# Designing a minibinder against an ArsR-family regulator

The site on this ArsR-family transcriptional regulator from Agreia sp. VKM Ac-1783 posed a problem of mixed chemistry. Its helices presented leucine, isoleucine, phenylalanine and alanine side chains alongside arginines, glutamine and glutamate. A binder had to cover the nonpolar surface without stranding polar groups away from water or a partner.

Target sequence: MNDEIDRIFHALADATRRDIVRRAITDGHSVTSLAEHYDMSFAAVQKHVQVLERALLVTKERRGREQLVRGRVDTIGRAATLLQAYEQIWAQRALHIDEILAEDTPKEQS

Starting binder, 64 residues: PPPFSFFGGYRRLFREILKFLYELLVEARRRIGDDDDEAAAELDELLEELSRFFAEEEAEEAND

Here is the predicted structure of the unmutated complex.
């Protein structure tokens, strides 16, 4: 199993974090600027950004006295490739399991 | 343990995330423009694969 897929899935399961990534892809944003868009504390937004950073979906750059959060297009593309490949594996496994169960359990008929 | 957790809810969320990523890549491709031909080519290939995947599913859900 791939810890990278788990981190990406966890990071993007939250709708606020998805919105943060969308904003960060278009422009670099300070955490302060991001916090203005959400009804939550600066610390809560900073925690969301840290989760995204660990998943490599954003990076922080220091520009003067500010830290800018910027989305990583290359990582977004890699995440899409990984999740697409994993979804195909799960779909194939689910179909195979259904075939095995159909052959092995004729007794459930009434 | 991920495989048998696909009780619609997780698979639906997983596909929702993948569609979100696709939409981001579409917007990022537009913003790159002509600055980086290598990134544009890689994005175009990935976007083609993803668009086919989602277009087939949306066509099935959408009624005329």
């Amino acid at each position: 199993m791939n810890d990278e897929i788990d981190r990406i899935f966890h990071a993007l399961a939250d709708a606020t974090r998805r919105d943060i990534v969308r904003r960060a892809i278009t422009d670099g944003h300070s955490v302060t600027s991001l916090a203005e868009h959400y009804d939550m504390s600066f610390a809560a937004v900073q925690k969301h950004v840290q989760v995204l950073e660990r998943a490599l979906l954003v990076t922080k750059e220091r520009r003067g006295r500010e830290q800018l959060v910027r989305g990583r297009v290359d990582t977004i593309g890699r995440a899409a490739t990984l999740l697409q490949a994993y979804e195909q594996i799960w779909a194939q496994r689910a179909l195979h399991i259904d075939e095995i169960l159909a052959e092995d359990t004729p007794k459930e008929q009434s | 343990p991920p495989p048998f957790s696909f009780f619609g809810g997780y698979r639906r969320l997983f596909r929702e995330i993948l569609k979100f990523l696709y939409e981001l890549l579409v917007e990022a491709r537009r913003r790159i423009g002509d600055d980086d031909d290598e990134a544009a080519a890689e994005l175009d290939e990935l976007l083609e694969e993803l668009s086919r995947f989602f277009a087939e599913e949306e066509a099935e859900e959408a009624n005329d």

All structures and outcomes here were computed, and none was measured experimentally.

In the starting model, binder helix 1 laid a stripe of nonpolar side chains across the target, helix 2 reached target Gly77, Gln84 and Glu87, and the N-terminal loop touched target Trp90 and Ile97. Each trial mutated the best design so far, called the reference, and was compared with it.

## 1. Binder positions 6 and 25

Phe6→Tyr/Leu25→Glu was predicted to destabilize the complex and was dropped. In the binder's loop, Phe6 had rested on target Trp90, whereas tyrosine only grazed target Asp98. On helix 1, Glu25 kept leucine's contacts with target Ile76 and Gly77 and added a hydrogen bond to the Gly77 backbone. That bond may not have repaid the cost of placing a carboxylate on nonpolar surface, although the loop mutation could also have been responsible.

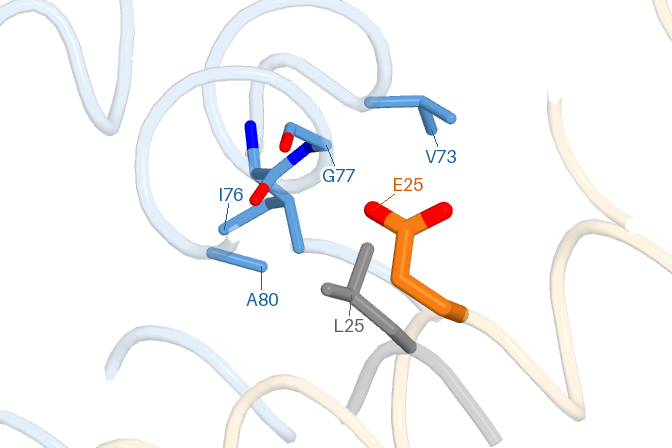
Binder Leu25→Glu near target Val73, Ile76, Gly77 and Ala80, with the old side chain in gray, the new one in orange and target residues in blue. The close-ups each come from a single predicted structure, whose polar contacts are dashed; only those that persist from model to model count as bonds in the text.

## 2. Binder positions 21, 23, 28 and 46

Leu21→Met/Glu23→Asp/Ala28→Glu/Leu46→Asn came out ahead in the prediction and became the reference. Met21 retained leucine's contacts with target Leu12, Ile76, Ala79 and Ala80 and also reached Leu83, plausibly because its unbranched chain was longer and more flexible. Binder Glu28 stayed on target Val73, binder Asn46 stayed on target Gly77, and position 23 had no steady contact before or after. Binder Glu49 also gained hydrogen bonds to target Thr81 and Gln84. No single mutation could be credited.

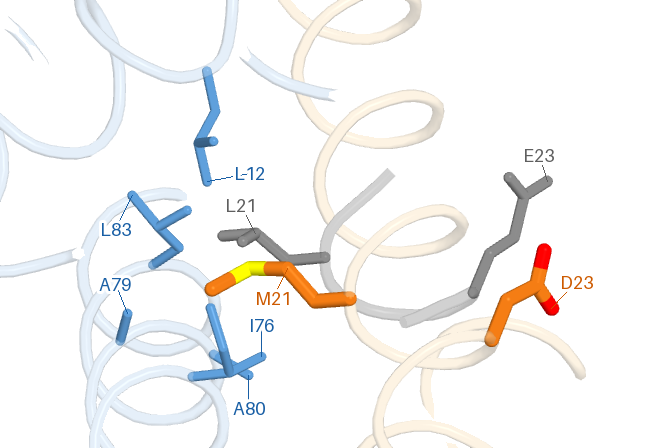
Binder Leu21→Met/Glu23→Asp with target Leu12, Ile76, Ala79, Ala80 and Leu83.

## 3. Binder position 53

Phe53→Trp was predicted to boost binding and was carried forward. On helix 2, the phenylalanine had only brushed target Gln84 and Glu87, but tryptophan lay against Glu87 and hydrogen-bonded to it. Indole offers a broader ring and an NH donor, which probably suited this polar edge of the site.

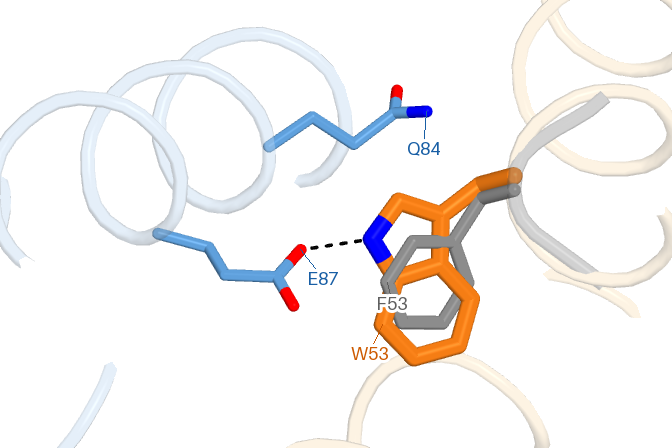
Binder Phe53→Trp beside target Gln84 and Glu87.

## 4. Binder position 3

Pro3→Trp was predicted to be neutral and was not kept. Neither side chain made steady contact from this loop position, so the large ring apparently had nothing to bury itself against.

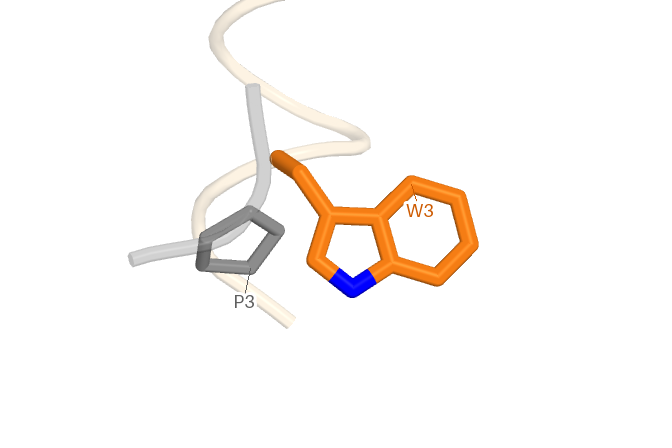
Binder Pro3→Trp, with no target residue close enough to be drawn.

## 5. Binder positions 14, 20, 24 and 28

With Phe14→Ile/Phe20→Ile/Leu24→Asn/Glu28→Asp, predicted binding was far weaker, and the set was rejected. The variant could not be placed reliably, so only the old contacts offered clues. Binder Phe14 had touched target Phe9, Leu83 and Glu87, and binder Glu28 had touched target Val73. Binder Phe20 had covered target Arg18 and Val21, while binder Leu24 had met target Arg22 and Ile76. Losing two rings and making a packing residue polar may have stripped too much nonpolar surface from helix 1.

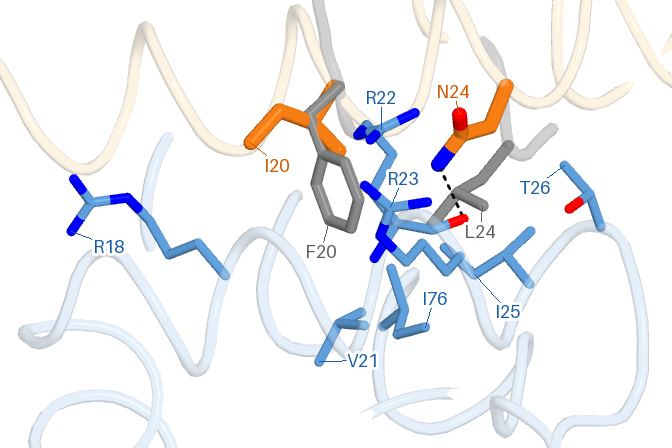
Binder Leu24→Asn/Phe20→Ile with target Arg18, Val21, Arg22, Arg23, Ile25, Thr26 and Ile76.

## 6. Binder position 28

Glu28→Arg was predicted to be deleterious and was discarded. Arginine touched target Val73 just as glutamate had, while binder Tyr10 and Leu18 lost contact with target Phe9 and Leu83, respectively. Positive charge may have been unwelcome near an arginine-bearing surface, but the local contacts did not explain the loss.

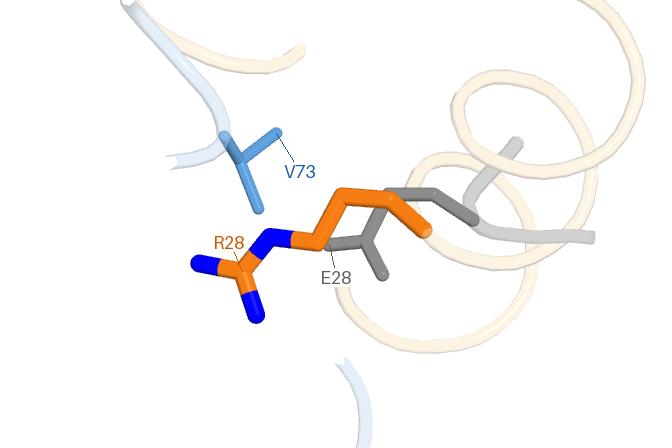
Binder Glu28→Arg next to target Val73.

## 7. Binder positions 6 and 20

Phe6→Tyr/Phe20→Leu came out far behind in the prediction, leaving the reference unchanged. No dependable binding arrangement emerged. Binder Phe6 had contacted target Trp90, and binder Phe20 had lain on target Arg18 and Val21. Tyr6 had accompanied a smaller loss in trial 1, which cast suspicion on position 20, though the backgrounds differed. A flat aromatic face can pack along arginine in a way that leucine cannot.

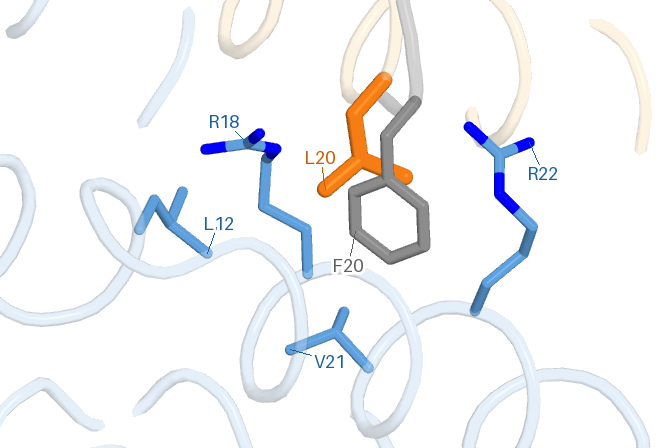
Binder Phe20→Leu among target Leu12, Arg18, Val21 and Arg22.

## 8. Binder positions 4, 13, 14 and 35

Phe4→Glu/Leu13→Thr/Phe14→Leu/Asp35→Ser left predicted binding about the same and was not adopted. Loop positions 4 and 35 had no steady contacts in either design. Binder Thr13 preserved leucine's contacts with target Phe9 and Ala13, while binder Leu14 kept target Leu83 and Glu87 but lost Phe9. Binder Arg11 gained a salt bridge to target Glu87 as binder Trp53 stopped packing there. This end of helix 1 seemed to tolerate smaller side chains.

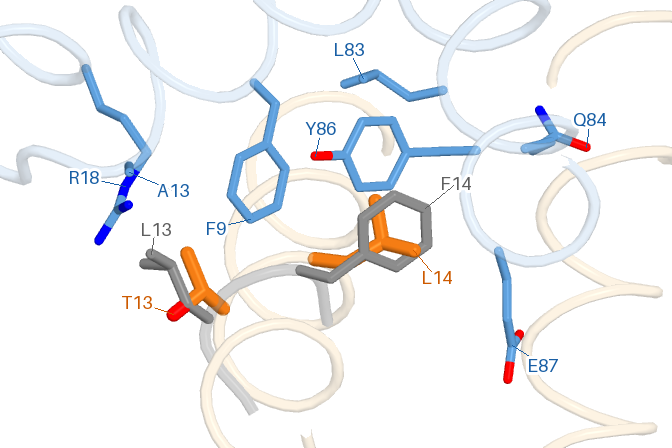
Binder Phe14→Leu/Leu13→Thr with target Phe9, Ala13, Arg18, Leu83, Gln84, Tyr86 and Glu87.

## 9. Binder positions 18, 21, 25 and 46

Leu18→Met/Met21→Glu/Leu25→Ile/Asn46→Leu was predicted to destabilize the complex severely and was abandoned. The variant had no trustworthy placement. In the reference, binder Met21 had nestled among target Ile76, Ala79, Ala80 and Leu83, none of whose side chains could compensate a buried charge. Glu21 was therefore the likeliest cause. However, the other mutations also altered contact residues: binder Leu18 on target Leu83, Leu25 on target Ile76 and Gly77, and Asn46 on target Gly77.

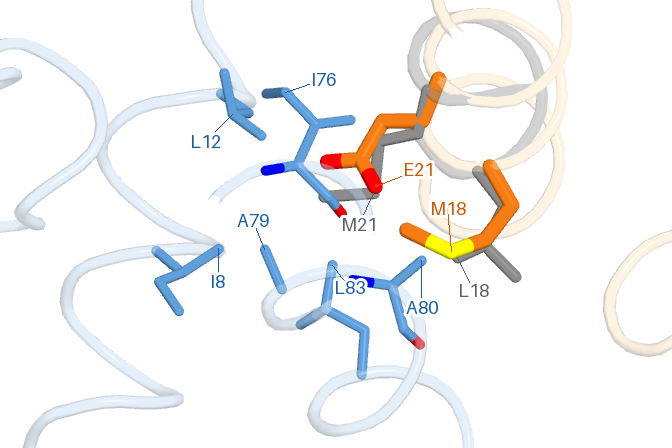
Binder Met21→Glu/Leu18→Met, laid onto the earlier design's pose, with target Ile8, Leu12, Ile76, Ala79, Ala80 and Leu83.

## 10. Binder position 14

Phe14→Asn was neutral in the prediction, so phenylalanine stayed. The ring had packed against target Phe9, Leu83 and Glu87. Asparagine touched target Phe9 and Tyr86 and hydrogen-bonded to the Leu83 backbone. At target Glu87, binder Arg11 gained a salt bridge while binder Trp53 lost its hydrogen bond. These exchanges may have balanced, and the ring evidently was not essential in the model.

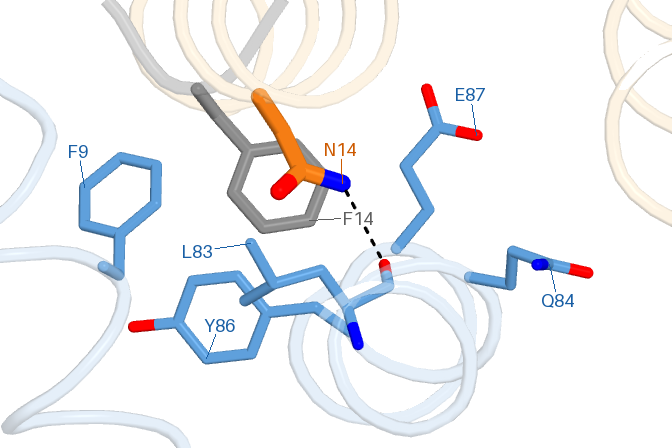
Binder Phe14→Asn with target Phe9, Leu83, Gln84, Tyr86 and Glu87.

## 11. Binder position 28

Glu28→Ala made no clear difference to predicted binding, and glutamate was retained. Alanine still reached target Val73, which binder Leu43 now touched as well. The carboxylate thus seemed dispensable, suggesting that trial 6 reflected a cost of arginine more than the loss of glutamate.

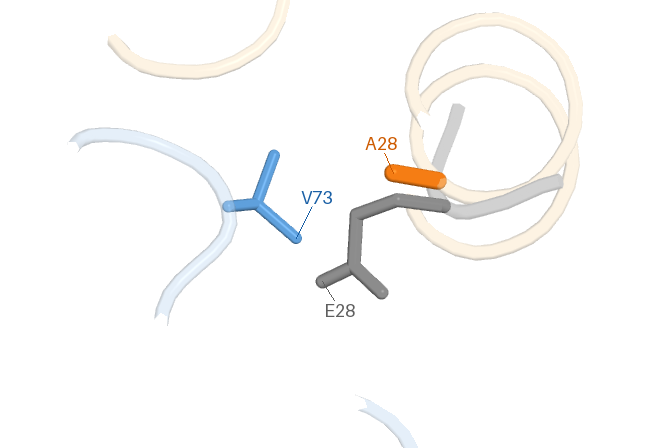
Binder Glu28→Ala next to target Val73.

## 12. Binder positions 10 and 49

Tyr10→Glu/Glu49→Thr was predicted to stabilize the complex and became the new reference. Binder position 10, in the loop, gave up its contact with target Phe9. On helix 2, Glu49 had made a backbone hydrogen bond with target Gln84, whereas the shorter, uncharged Thr49 packed against target Leu83 and Gln84.

The binder also shifted. Its Leu18 and Met21 gained contact with target Phe9, and its Glu45 hydrogen-bonded to target Gln84, while its Leu13, Phe14 and Leu18 each gave up an older contact. The gain may have come from this reseating, which either mutation could have prompted.

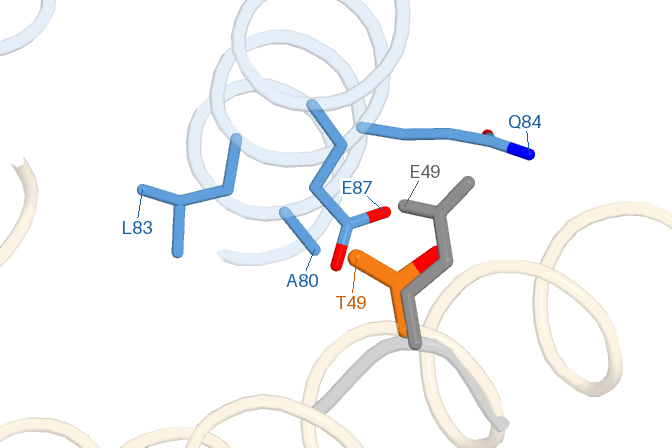
Binder Glu49→Thr, with the old binder laid onto the new pose, near target Ala80, Leu83, Gln84 and Glu87.

## 13. Binder position 24

Leu24→Lys was predicted to diminish binding sharply and was rejected. Leucine had fitted against target Arg22, Ile25 and Ile76, and the lysine variant found no convincing position on the target. Its charge would probably have been shielded from water by the two isoleucines and repelled by the arginine.

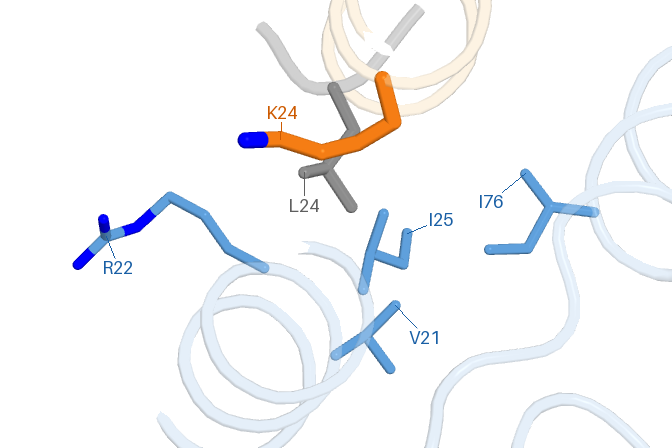
Binder Leu24→Lys with target Val21, Arg22, Ile25 and Ile76.

## 14. Binder positions 19, 24, 39 and 54

Lys19→Glu/Leu24→Ile/Ala39→Tyr/Phe54→Ile was predicted to be beneficial, and all four mutations entered the reference. Binder Ile24 preserved the contacts with target Arg22, Ile25 and Ile76, consistent with a need for nonpolar bulk there. Binder positions 19 and 54 remained without steady contacts, and Tyr39 only skimmed target Val73. In the binder's loop, Pro3 gained contact with target Tyr86, and Phe4 with target Ile5 and Leu83. That packing may have helped, but the contacts did not identify the responsible mutation.

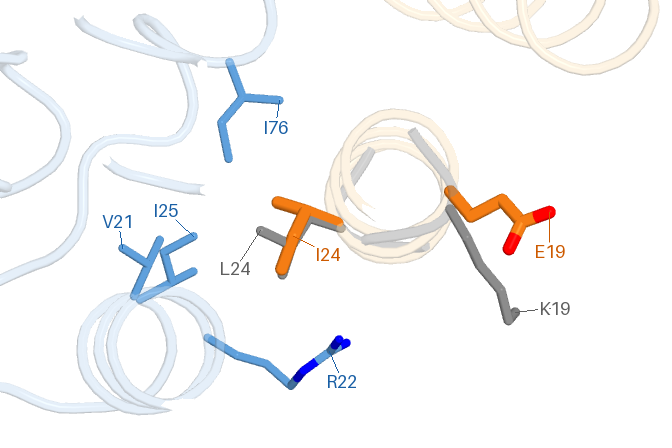
Binder Leu24→Ile/Lys19→Glu with target Val21, Arg22, Ile25 and Ile76.

## 15. Binder position 14

Phe14→Leu came out level in the prediction and was not kept. Both side chains packed on target Phe9 alone, with some reshuffling of the binder's loop contacts. As in trial 10, this position did not appear to need an aromatic ring.

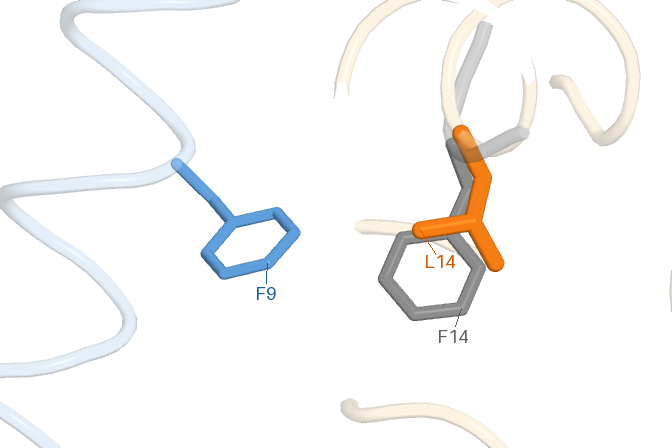
Binder Phe14→Leu against target Phe9.

## 16. Binder positions 3, 13, 17 and 45

Predicted binding was weaker for Pro3→Tyr/Leu13→Asp/Ile17→Phe/Glu45→Asn, so the reference stood. Binder Tyr3 lost proline's contact with target Tyr86. Binder Asp13 and Phe17 both lost target Ala13, although Phe17 still touched target Phe9 and Leu12. Binder Asn45 kept the hydrogen bond to target Gln84 but not the packing. The binder shifted and gained polar contacts, including a salt bridge from its Asp23 to target Arg22, but these apparently did not offset the lost nonpolar fit.

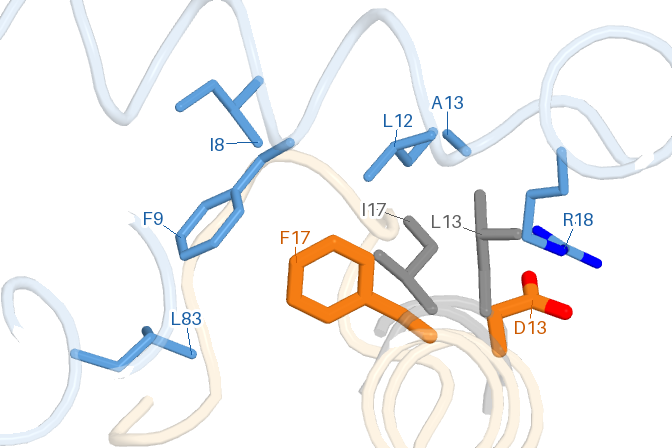
Binder Ile17→Phe/Leu13→Asp with target Ile8, Phe9, Leu12, Ala13, Arg18 and Leu83.

## 17. Binder positions 6, 20, 45 and 52

Phe6→Met/Phe20→Val/Glu45→Leu/Arg52→Lys fell behind in the prediction and was dropped. Binder Val20 kept target Arg18 and Arg22 but no longer reached Leu12 and Val21, as phenylalanine had. Binder Leu45 could not replace glutamate's hydrogen bond to target Gln84. Binder Met6 traded target Ala13 for Asp6 and Phe9, and binder Lys52 preserved the salt bridge to target Glu87. Positions 20 and 45 were the most plausible sources of the loss.

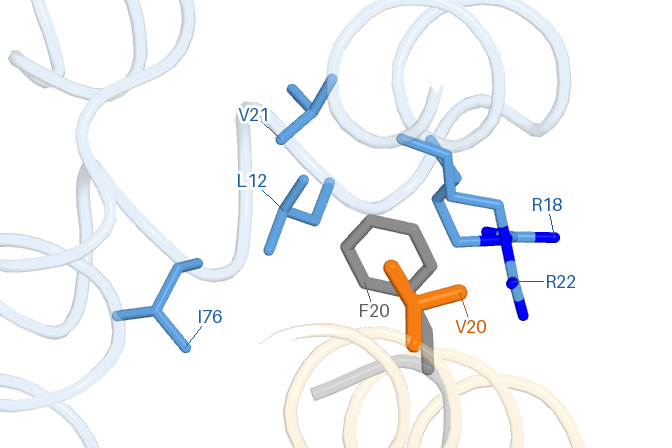
Binder Phe20→Val with target Leu12, Arg18, Val21, Arg22 and Ile76.

## The best design and what the target favored

The best design came from trial 14 and combined the mutations of trials 2, 3, 12 and 14. Its predicted binding was far stronger than that of the starting binder, and its interface was modelled with confidence.

Final sequence: PPPFSFFGGERRLFREILEFMYDILVEERRRIGDDDDEYAAELDENLETLSRWIAEEEAEEAND

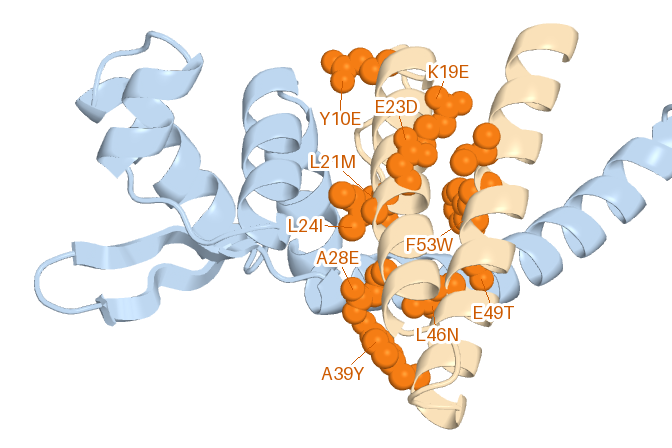
The final complex, with the target in pale blue, the binder in pale orange and side chains that differ from the start as orange spheres.

The predictions favored a nonpolar core on binder helix 1. Ile17, Leu18 and Met21 together covered target Phe9, Leu12, Ala13, Ile76 and Ala79. Binder position 24 suited leucine or isoleucine against target Arg22, Ile25 and Ile76, with binder Leu25 continuing onto target Gly77. Binder Phe20 spanned target Leu12, Arg18, Val21 and Arg22, and every variant that replaced it fell behind, although none changed it alone.

Along helix 2, the predictions favored side chains that could both pack and make polar contacts. Binder Glu45 hydrogen-bonded to target Gln84, and binder Asn46 to target Thr81 and the Gly77 backbone, while the compact Thr49 lay on target Leu83 and Gln84. Target Glu87 was met by a salt bridge from binder Arg52 and by binder Trp53, whose introduction was the one gain traced to a single mutation.

Binder position 14 tolerated phenylalanine, leucine or asparagine, and position 28 accepted alanine or glutamate. The predictions argued most clearly against lysine at binder position 24 and arginine at 28. Less certainly, because other mutations came with them, they also disfavored acidic residues at 13, 21 and 25 and the loss of the ring at 20.